# A minibinder for a Mucilaginibacter DUF1320 protein

The binder covers a mostly helical surface of a DUF1320 domain-containing protein from Mucilaginibacter, where nonpolar patches lie among tyrosines and charged side chains.

Target sequence: MAFISKDDLTSLMYEEDMDAITEGKDEEITGDTGAIAIGITEAKGYLNRFDTAVLFAREENERDPLLVETCKSLALYYLTKKCAPNQNVKDIRAAANDARIWLAKVQSGKLTPIGWPLKAAPEANTFFHVSSYPKRKNNI

Starting binder, 82 residues: SDDDEDERMLRLMIIVFPDFDEELNALDDDDDDDDDDADELIEPIELFLANFQDYMNDDGGSPEAVALYRRIRRKLARRRQQ

Backbone model:
């Protein structure tokens, strides 16, 4: 189950318009290399200090609404770029670039979303590994 | 498996690189009146490339992906000179 769905995108583009530009090929939207997959993957690419597996596994009302809108903006941009390259997509591109700027601010800590899970605590792991070093773990 | 997920993520991240290259070409337009907005993409693209560099250090990308990565980094370095 992807973090966002085709139905989520209908807030930004009518389903009929998405069907028209894809010629009914839903794999361009929801396929393994479709626009949704690309948008989600790009969003994850900015957020490497967070536990993105947990963050993007949230569903429905548990999803961060700004992250949902960010992923939708990126997905729509890639969909129109591939499937409607002759359309004027200036506003769609601007929304995608705003999403990229927001993601960078979150990653850098200039914006701090509430309740986003960080990757595992490195100091606890570091201390545990140091305690194990005079090991007996190089047993053979 | 984690290796399959990393490989899929690498493939999808590379699809983003041509778009970054195009955006940085638009920033080279000296007559662009949207000055401040154009510079705001430098940091996002740099952050994204840092993640990809970790993948490349472990697996290496295809020659085409590496060449595009290097071209994008060179464009970013020029922008920081301004």

All structures and outcomes here come from computation, so the verdicts reflect predicted interfaces rather than measured affinities.

The binder's first helix runs from the target's A37, I38 and T41, past E42, to Y77, K81 and R100. Its second helix crosses the target's I101 and A104 and reaches G45, Y46 and N48. Each mutant carries two swaps and is compared with the incumbent, the best design so far.

## L12I and L47F

Swapping in L12I and L47F is a predicted improvement. On the first helix, I12 keeps leucine's contacts with the target's T33, A37 and T41 and adds I38. On the second, F47 extends beyond the target's A104 and Q107 to S108. Either gain in coverage could help, and both swaps enter the incumbent.

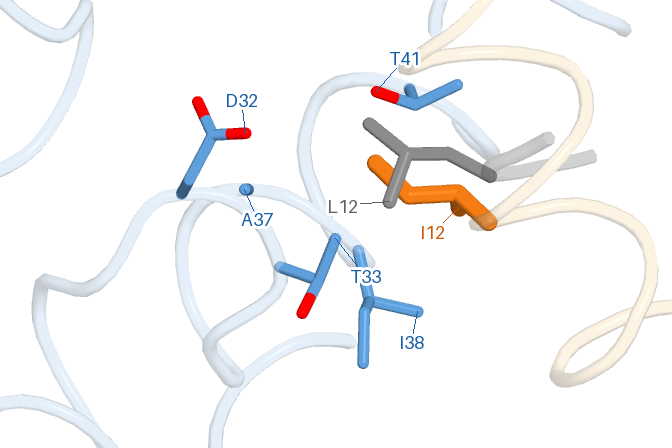
L12I beside the target's D32, T33, A37, I38 and T41, with the old side chain gray, the new one orange and target residues blue. The close-ups each come from a single predicted structure, whose polar contacts are dashed; the text follows the consensus of the predictions, so the two can differ.

## V16I and F20Y

With V16I and F20Y, the binder likely ranks alongside the incumbent. The larger I16 touches the target's I38 as well as E42, and the new hydroxyl of Y20 hydrogen-bonds to the target's E42 and Y46. However, the binder's F47 loses the target's Q107. The added contacts bring no net gain, and neither swap is kept.

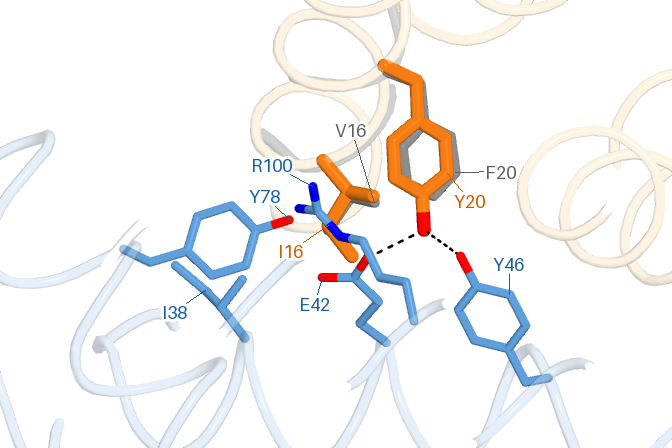
V16I and F20Y with the target's I38, E42, Y46, Y78 and R100.

## F20Y and F47I

F20Y and F47I together tighten the binder's predicted grip. Y20 keeps the ring contacts with the target's E42 and R100, now leans on Y46, and hydrogen-bonds to E42 and Y46. Tyrosine plausibly suits a site that offers both surface to cover and polar partners. I47 gives up the target's S108 but holds A104 and Q107, while the binder's R11 gains contacts with the target's D32 and A37.

Both swaps are carried forward. Since F20Y brought no gain alongside V16I, it cannot take sole credit.

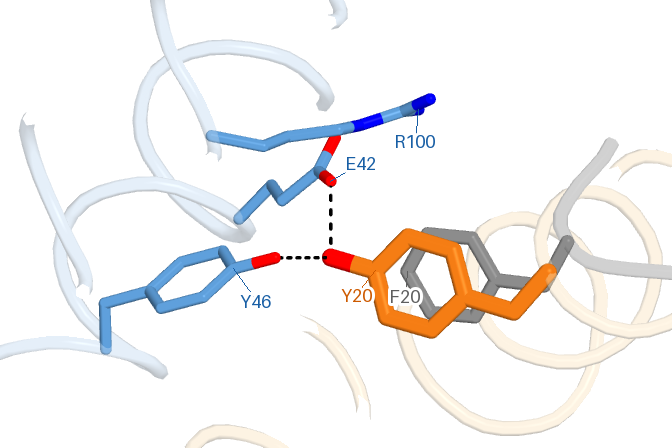
F20Y with the target's E42, Y46 and R100.

## E23D and F48E

The predicted effect of E23D and F48E on affinity is severely detrimental, and the mutant has no reliable docked position. In the incumbent, E23 hydrogen-bonds to the target's Y77 and pairs with R93, while F48 covers the target's E42, G45 and Y46. Aspartate shortens the reach of position 23. Glutamate at 48 removes a ring and would put negative charge near the target's E42, a plausible source of repulsion.

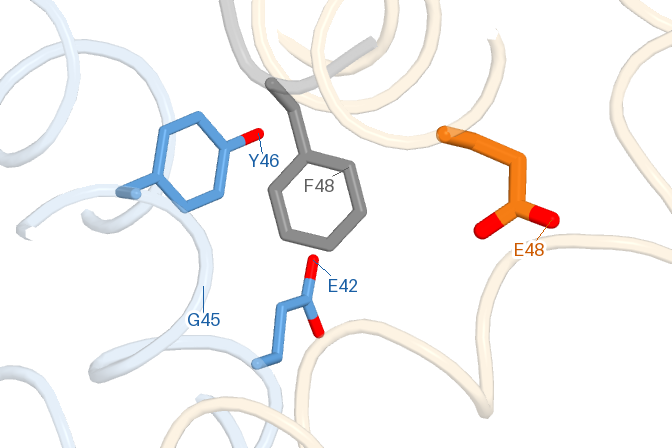
F48E overlaid on the incumbent's pose, with the target's E42, G45 and Y46.

## R11I and E23L

Predicted affinity after R11I and E23L is sharply reduced, and again the binder cannot be placed with confidence. The incumbent's R11 lies along the target's A37, I38 and T41 and hydrogen-bonds to T41 and the D32 backbone. Isoleucine's side chain cannot make those bonds, nor can leucine replace E23's links to the target's Y77 and R93. Losing polar anchors at both ends of the helix may explain the drop.

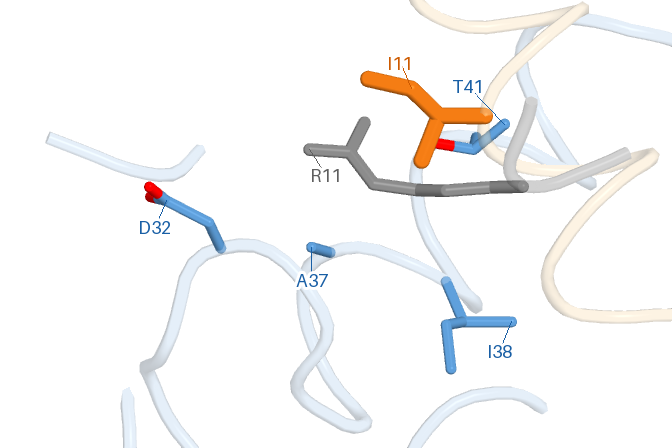
R11I overlaid on the incumbent's pose, with the target's D32, A37, I38 and T41.

## P44I and I47M

P44I with I47M is a predicted setback. The binder's I44 adds the target's Y46 to proline's contacts with R100, I101 and A104, and M47 keeps the target's A104 and Q107. On the other helix, R11 loses the target's D32 and A37. Extra bulk at binder position 44 may disturb how the two helices sit.

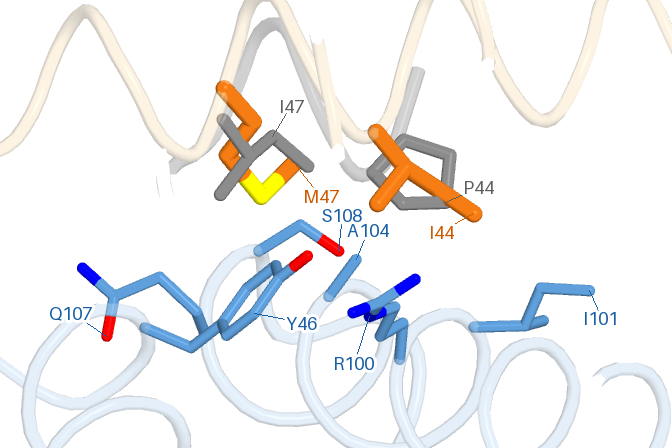
P44I and I47M with the target's Y46, R100, I101, A104, Q107 and S108.

## E23D and E40R

With E23D and E40R, the binder likely falls below the incumbent. The shorter D23 keeps the salt bridge to the target's R93 but loses the bond to Y77. R40 rests more fully on the target's I101 and pairs with D98, yet the binder's R11 again loses the target's D32 and A37. This milder result with E23D suggests that F48E drove much of the earlier collapse.

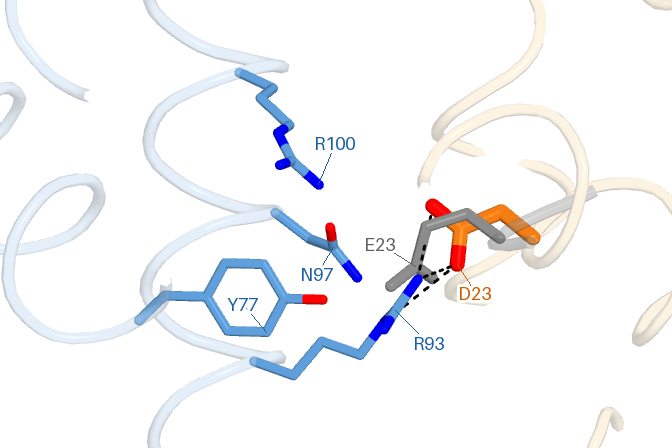
E23D with the target's Y77, R93, N97 and R100.

## V16K and E43D

V16K and E43D greatly loosen the modelled grip, leaving no dependable pose. V16 sits against the target's E42, and E43 pairs with the target's K110. Lysine might seem a natural partner for E42, but a long charged side chain may not fit where valine does. The shorter D43 may also struggle to reach its partner.

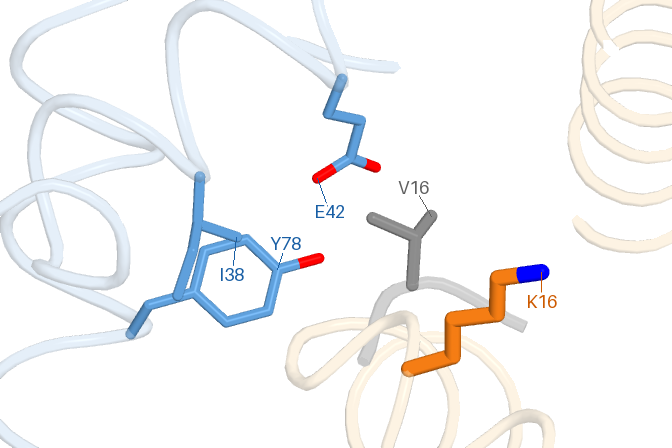
V16K overlaid on the incumbent's pose, with the target's I38, E42 and Y78.

## V16S and E40D

The expected effect of V16S and E40D on affinity is detrimental. S16 exchanges valine's nonpolar contact for hydrogen bonds to the target's E42 and Y78, and D40 touches the target's I101. The binder shifts, its first helix meeting the target's F127 and F128 while R11 loses the target's D32 and A37. The new bonds may be a poor substitute for valine's fit.

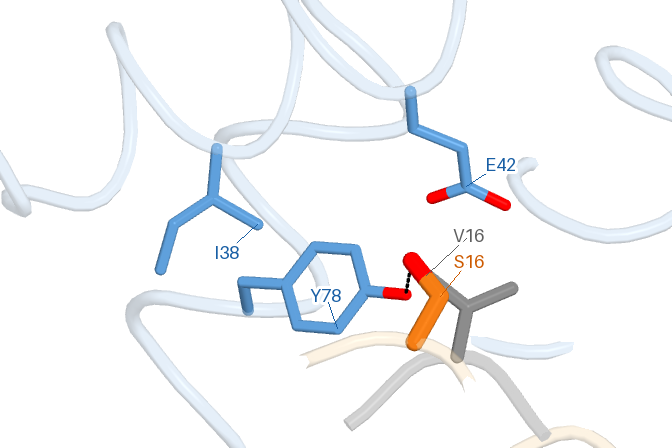
V16S with the target's I38, E42 and Y78.

## P44S and N57E

Predicted affinity after P44S and N57E is improved. The binder's S44 keeps only the target's R100, giving up I101 and A104, and position 57 has no lasting target contact before or after. Elsewhere, the binder's E23 gains a hydrogen bond to the target's N97, and E40 a salt bridge to the target's K105.

Proline lacks the backbone NH that helices use for hydrogen bonding, so a small replacement may let this helix settle better. An indirect effect of E57's charge is also possible. Both swaps join the incumbent.

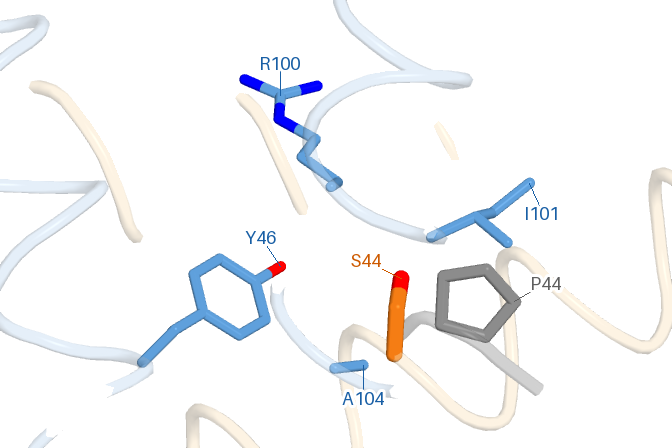
P44S with the target's Y46, R100, I101 and A104.

## R11E and S44H

R11E with S44H amounts to a predicted setback. E11 loses arginine's whole hold on the target's D32, A37, I38 and T41. The larger H44 hydrogen-bonds to the target's Y46 and touches I101, but the binder shifts and its E22 separates from the target's K81. Both the charge reversal and the added bulk could contribute.

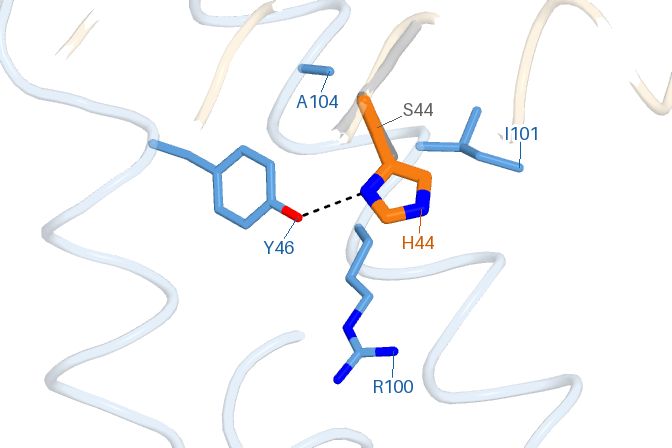
S44H with the target's Y46, R100, I101 and A104.

## M9V and D19W

With M9V and D19W, the binder likely ranks far below the incumbent. Position 9 has no stable target contact with either side chain. D19, however, hydrogen-bonds to the target's Y77 and forms salt bridges with K81 and R100. W19 lies against the target's Y77, Y78 and K81 but makes none of those bonds, suggesting that this basic patch needs charge more than bulk.

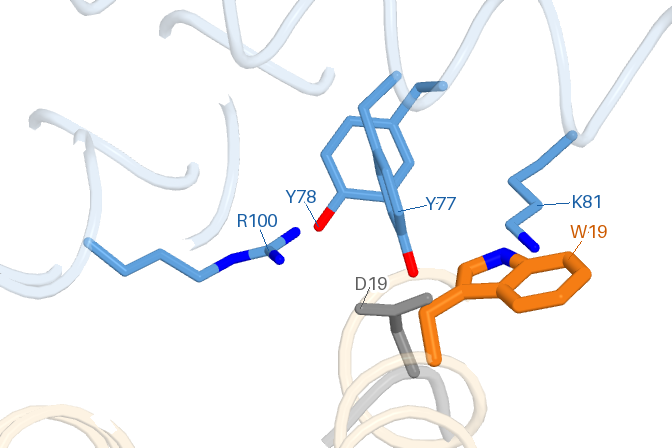
D19W with the target's Y77, Y78, K81 and R100.

## R11M and S44N

R11M and S44N loosen the predicted grip. M11 covers the target's A37, I38 and T41 much as arginine does and adds T33, but loses the hydrogen bonds to D32 and T41. N44 gains a bond to the target's Y46 without rescuing the mutant. Arginine's polar tip therefore seems to matter, though the larger residue at binder position 44 may share the blame.

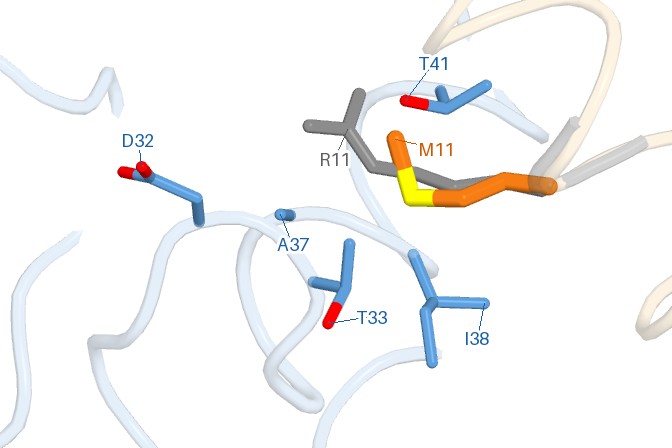
R11M with the target's D32, T33, A37, I38 and T41.

## R11N and V16T

The computed effect of R11N and V16T on affinity is strongly detrimental. N11 is polar but short, and keeps none of arginine's target contacts. T16 still touches the target's E42, with a hydroxyl in place of a methyl. The binder shifts, pulling Y20's ring off the target's E42 and F52 off the target's G45. Polarity without reach appears insufficient at position 11.

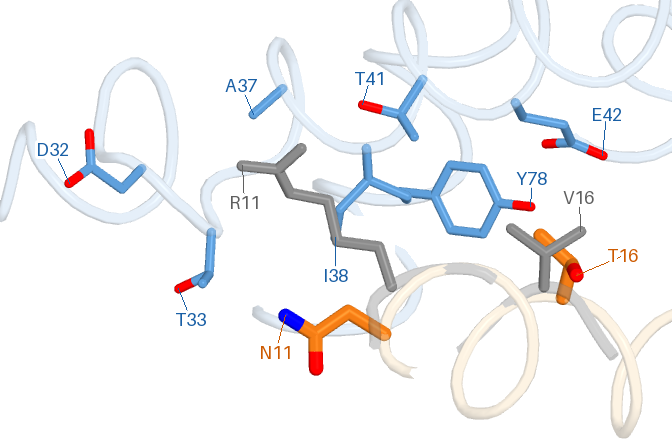
R11N and V16T with the target's D32, T33, A37, I38, T41, E42 and Y78.

## F52H and D58E

Predicted affinity after F52H and D58E is essentially unchanged. H52 rests on the target's G45 as phenylalanine does, and neither acid at position 58 holds a target contact. This edge of the interface seems to accept either ring, and the incumbent stays.

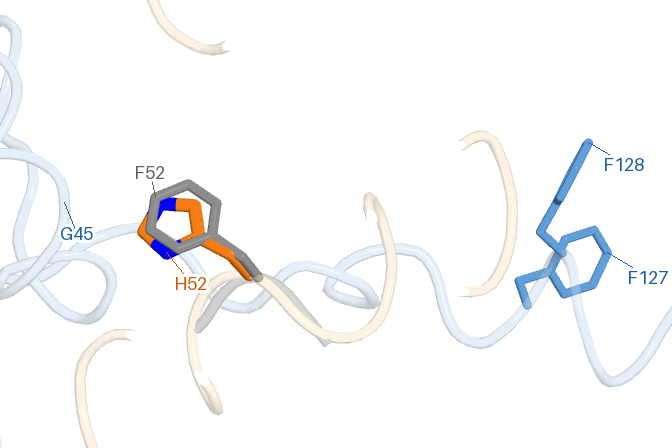
F52H with the target's G45, F127 and F128.

## D19G and F48H

D19G with F48H is a large predicted setback. G19 only grazes the target's K81, losing aspartate's salt bridges and its bond to Y77. H48 still covers the target's E42, G45 and Y46, but the binder shifts and R11 leaves the target's A37 and I38. As with D19W, the missing carboxylate is the likelier cause, though the more polar ring at 48 may contribute.

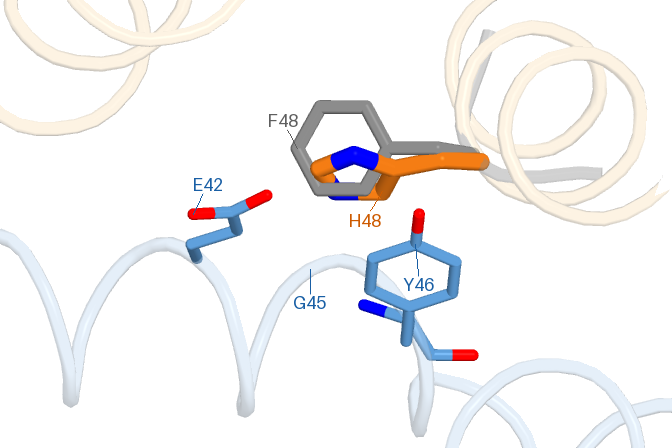
F48H with the target's E42, G45 and Y46.

## E23N and L41H

With E23N and L41H, the binder likely ranks beneath the incumbent. Neutral N23 turns the salt bridge with the target's R93 into a hydrogen bond and loses N97. The binder's H41 touches the target's N97 as leucine does. The pose moves, and R11 loses contacts with the target's A37, I38 and T41. Glutamate's charge and length may both help hold the helix in place.

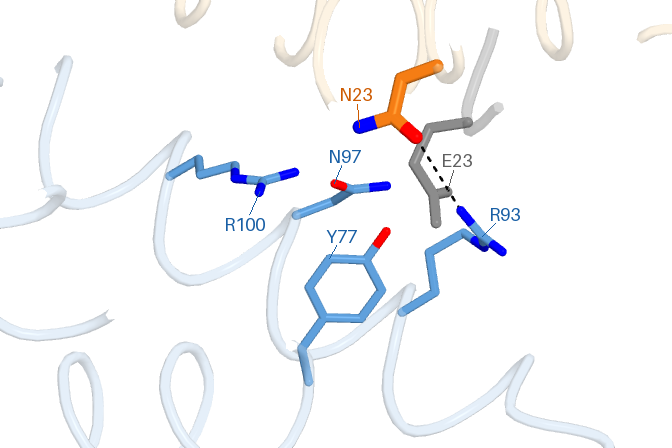
E23N with the target's Y77, R93, N97 and R100.

## R8E and E23M

R8E and E23M weaken the modelled grip. The binder's R8 touches the target's T41 but lies near the like-charged K44, and E8 trades that arrangement for a salt bridge. M23, meanwhile, abandons the bonds to the target's R93 and N97 and rests on R100. That loss may mask any benefit at position 8.

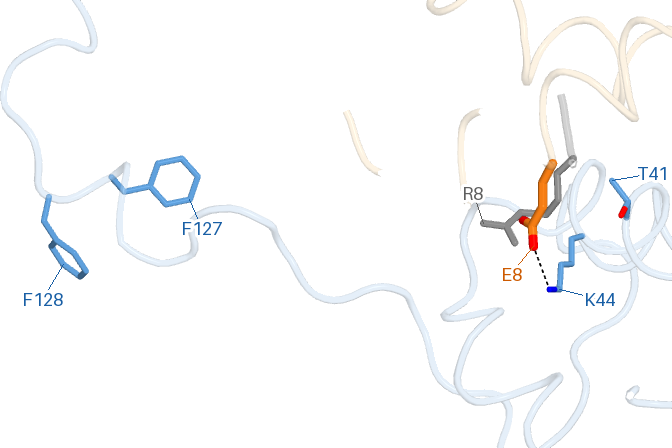
R8E with the target's T41, K44, F127 and F128.

## S44K and D54G

The predicted effect of S44K and D54G on affinity is detrimental. The binder's new lysine touches the target's I101 and R100, placing positive charge near that arginine. The pose shifts, and R11 loses the target's D32 and A37. Position 54 has no persistent target contact either way, although glycine could destabilize the helix.

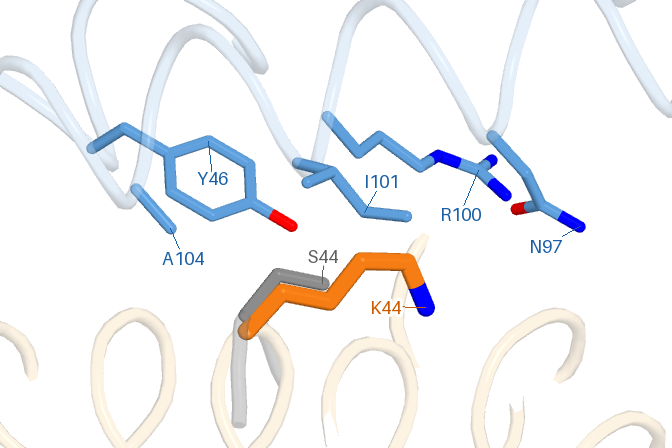
S44K with the target's Y46, N97, R100, I101 and A104.

## The final design

The best design is the one reached with P44S and N57E. Relative to the start it carries L12I, F20Y, P44S, L47I and N57E. It ranks far higher as a predicted binder, and its interface is modelled with confidence.

Final sequence: SDDDEDERMLRIMIIVFPDYDEELNALDDDDDDDDDDADELIESIEIFLANFQDYMEDDGGSPEAVALYRRIRRKLARRRQQ

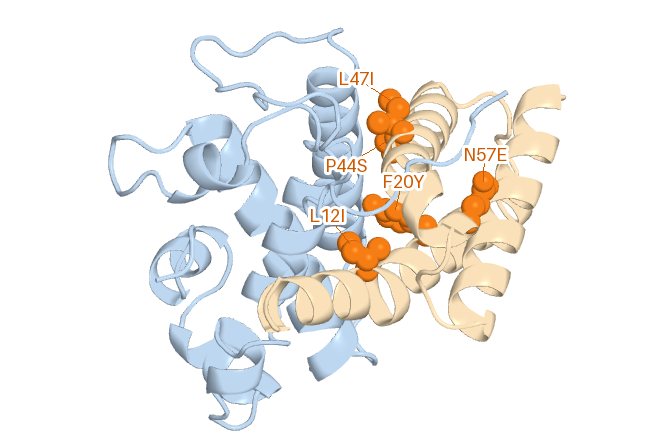
The final complex, with the target pale blue, the binder pale orange and side chains that differ from the start as orange spheres.

## What this target wants

Because the swaps come in pairs, these preferences are inferences. On the binder's first helix, the predictions favor arginine at 11, long enough to cover the target's A37 and I38 and bond to D32 and T41. They favor aspartate at 19 for the target's Y77, K81 and R100, and glutamate at 23 for the target's R93 and N97. Between these anchors, they favor branched nonpolar residues at binder positions 12 and 16, and tyrosine at 20 facing the target's E42 and Y46.

On the second helix, they favor a small serine at 44, isoleucine at 47 against the target's A104 and Q107, and phenylalanine at 48 over the target's G45 and Y46. The binder's E40 and E43 complement the target's K105 and K110, while position 52 tolerates histidine.

The predictions argue against replacing the binder's R11, D19 or E23, putting polar or charged residues at 16 or 48, and enlarging serine 44. They give little reason to chase a new contact that costs one of these anchors.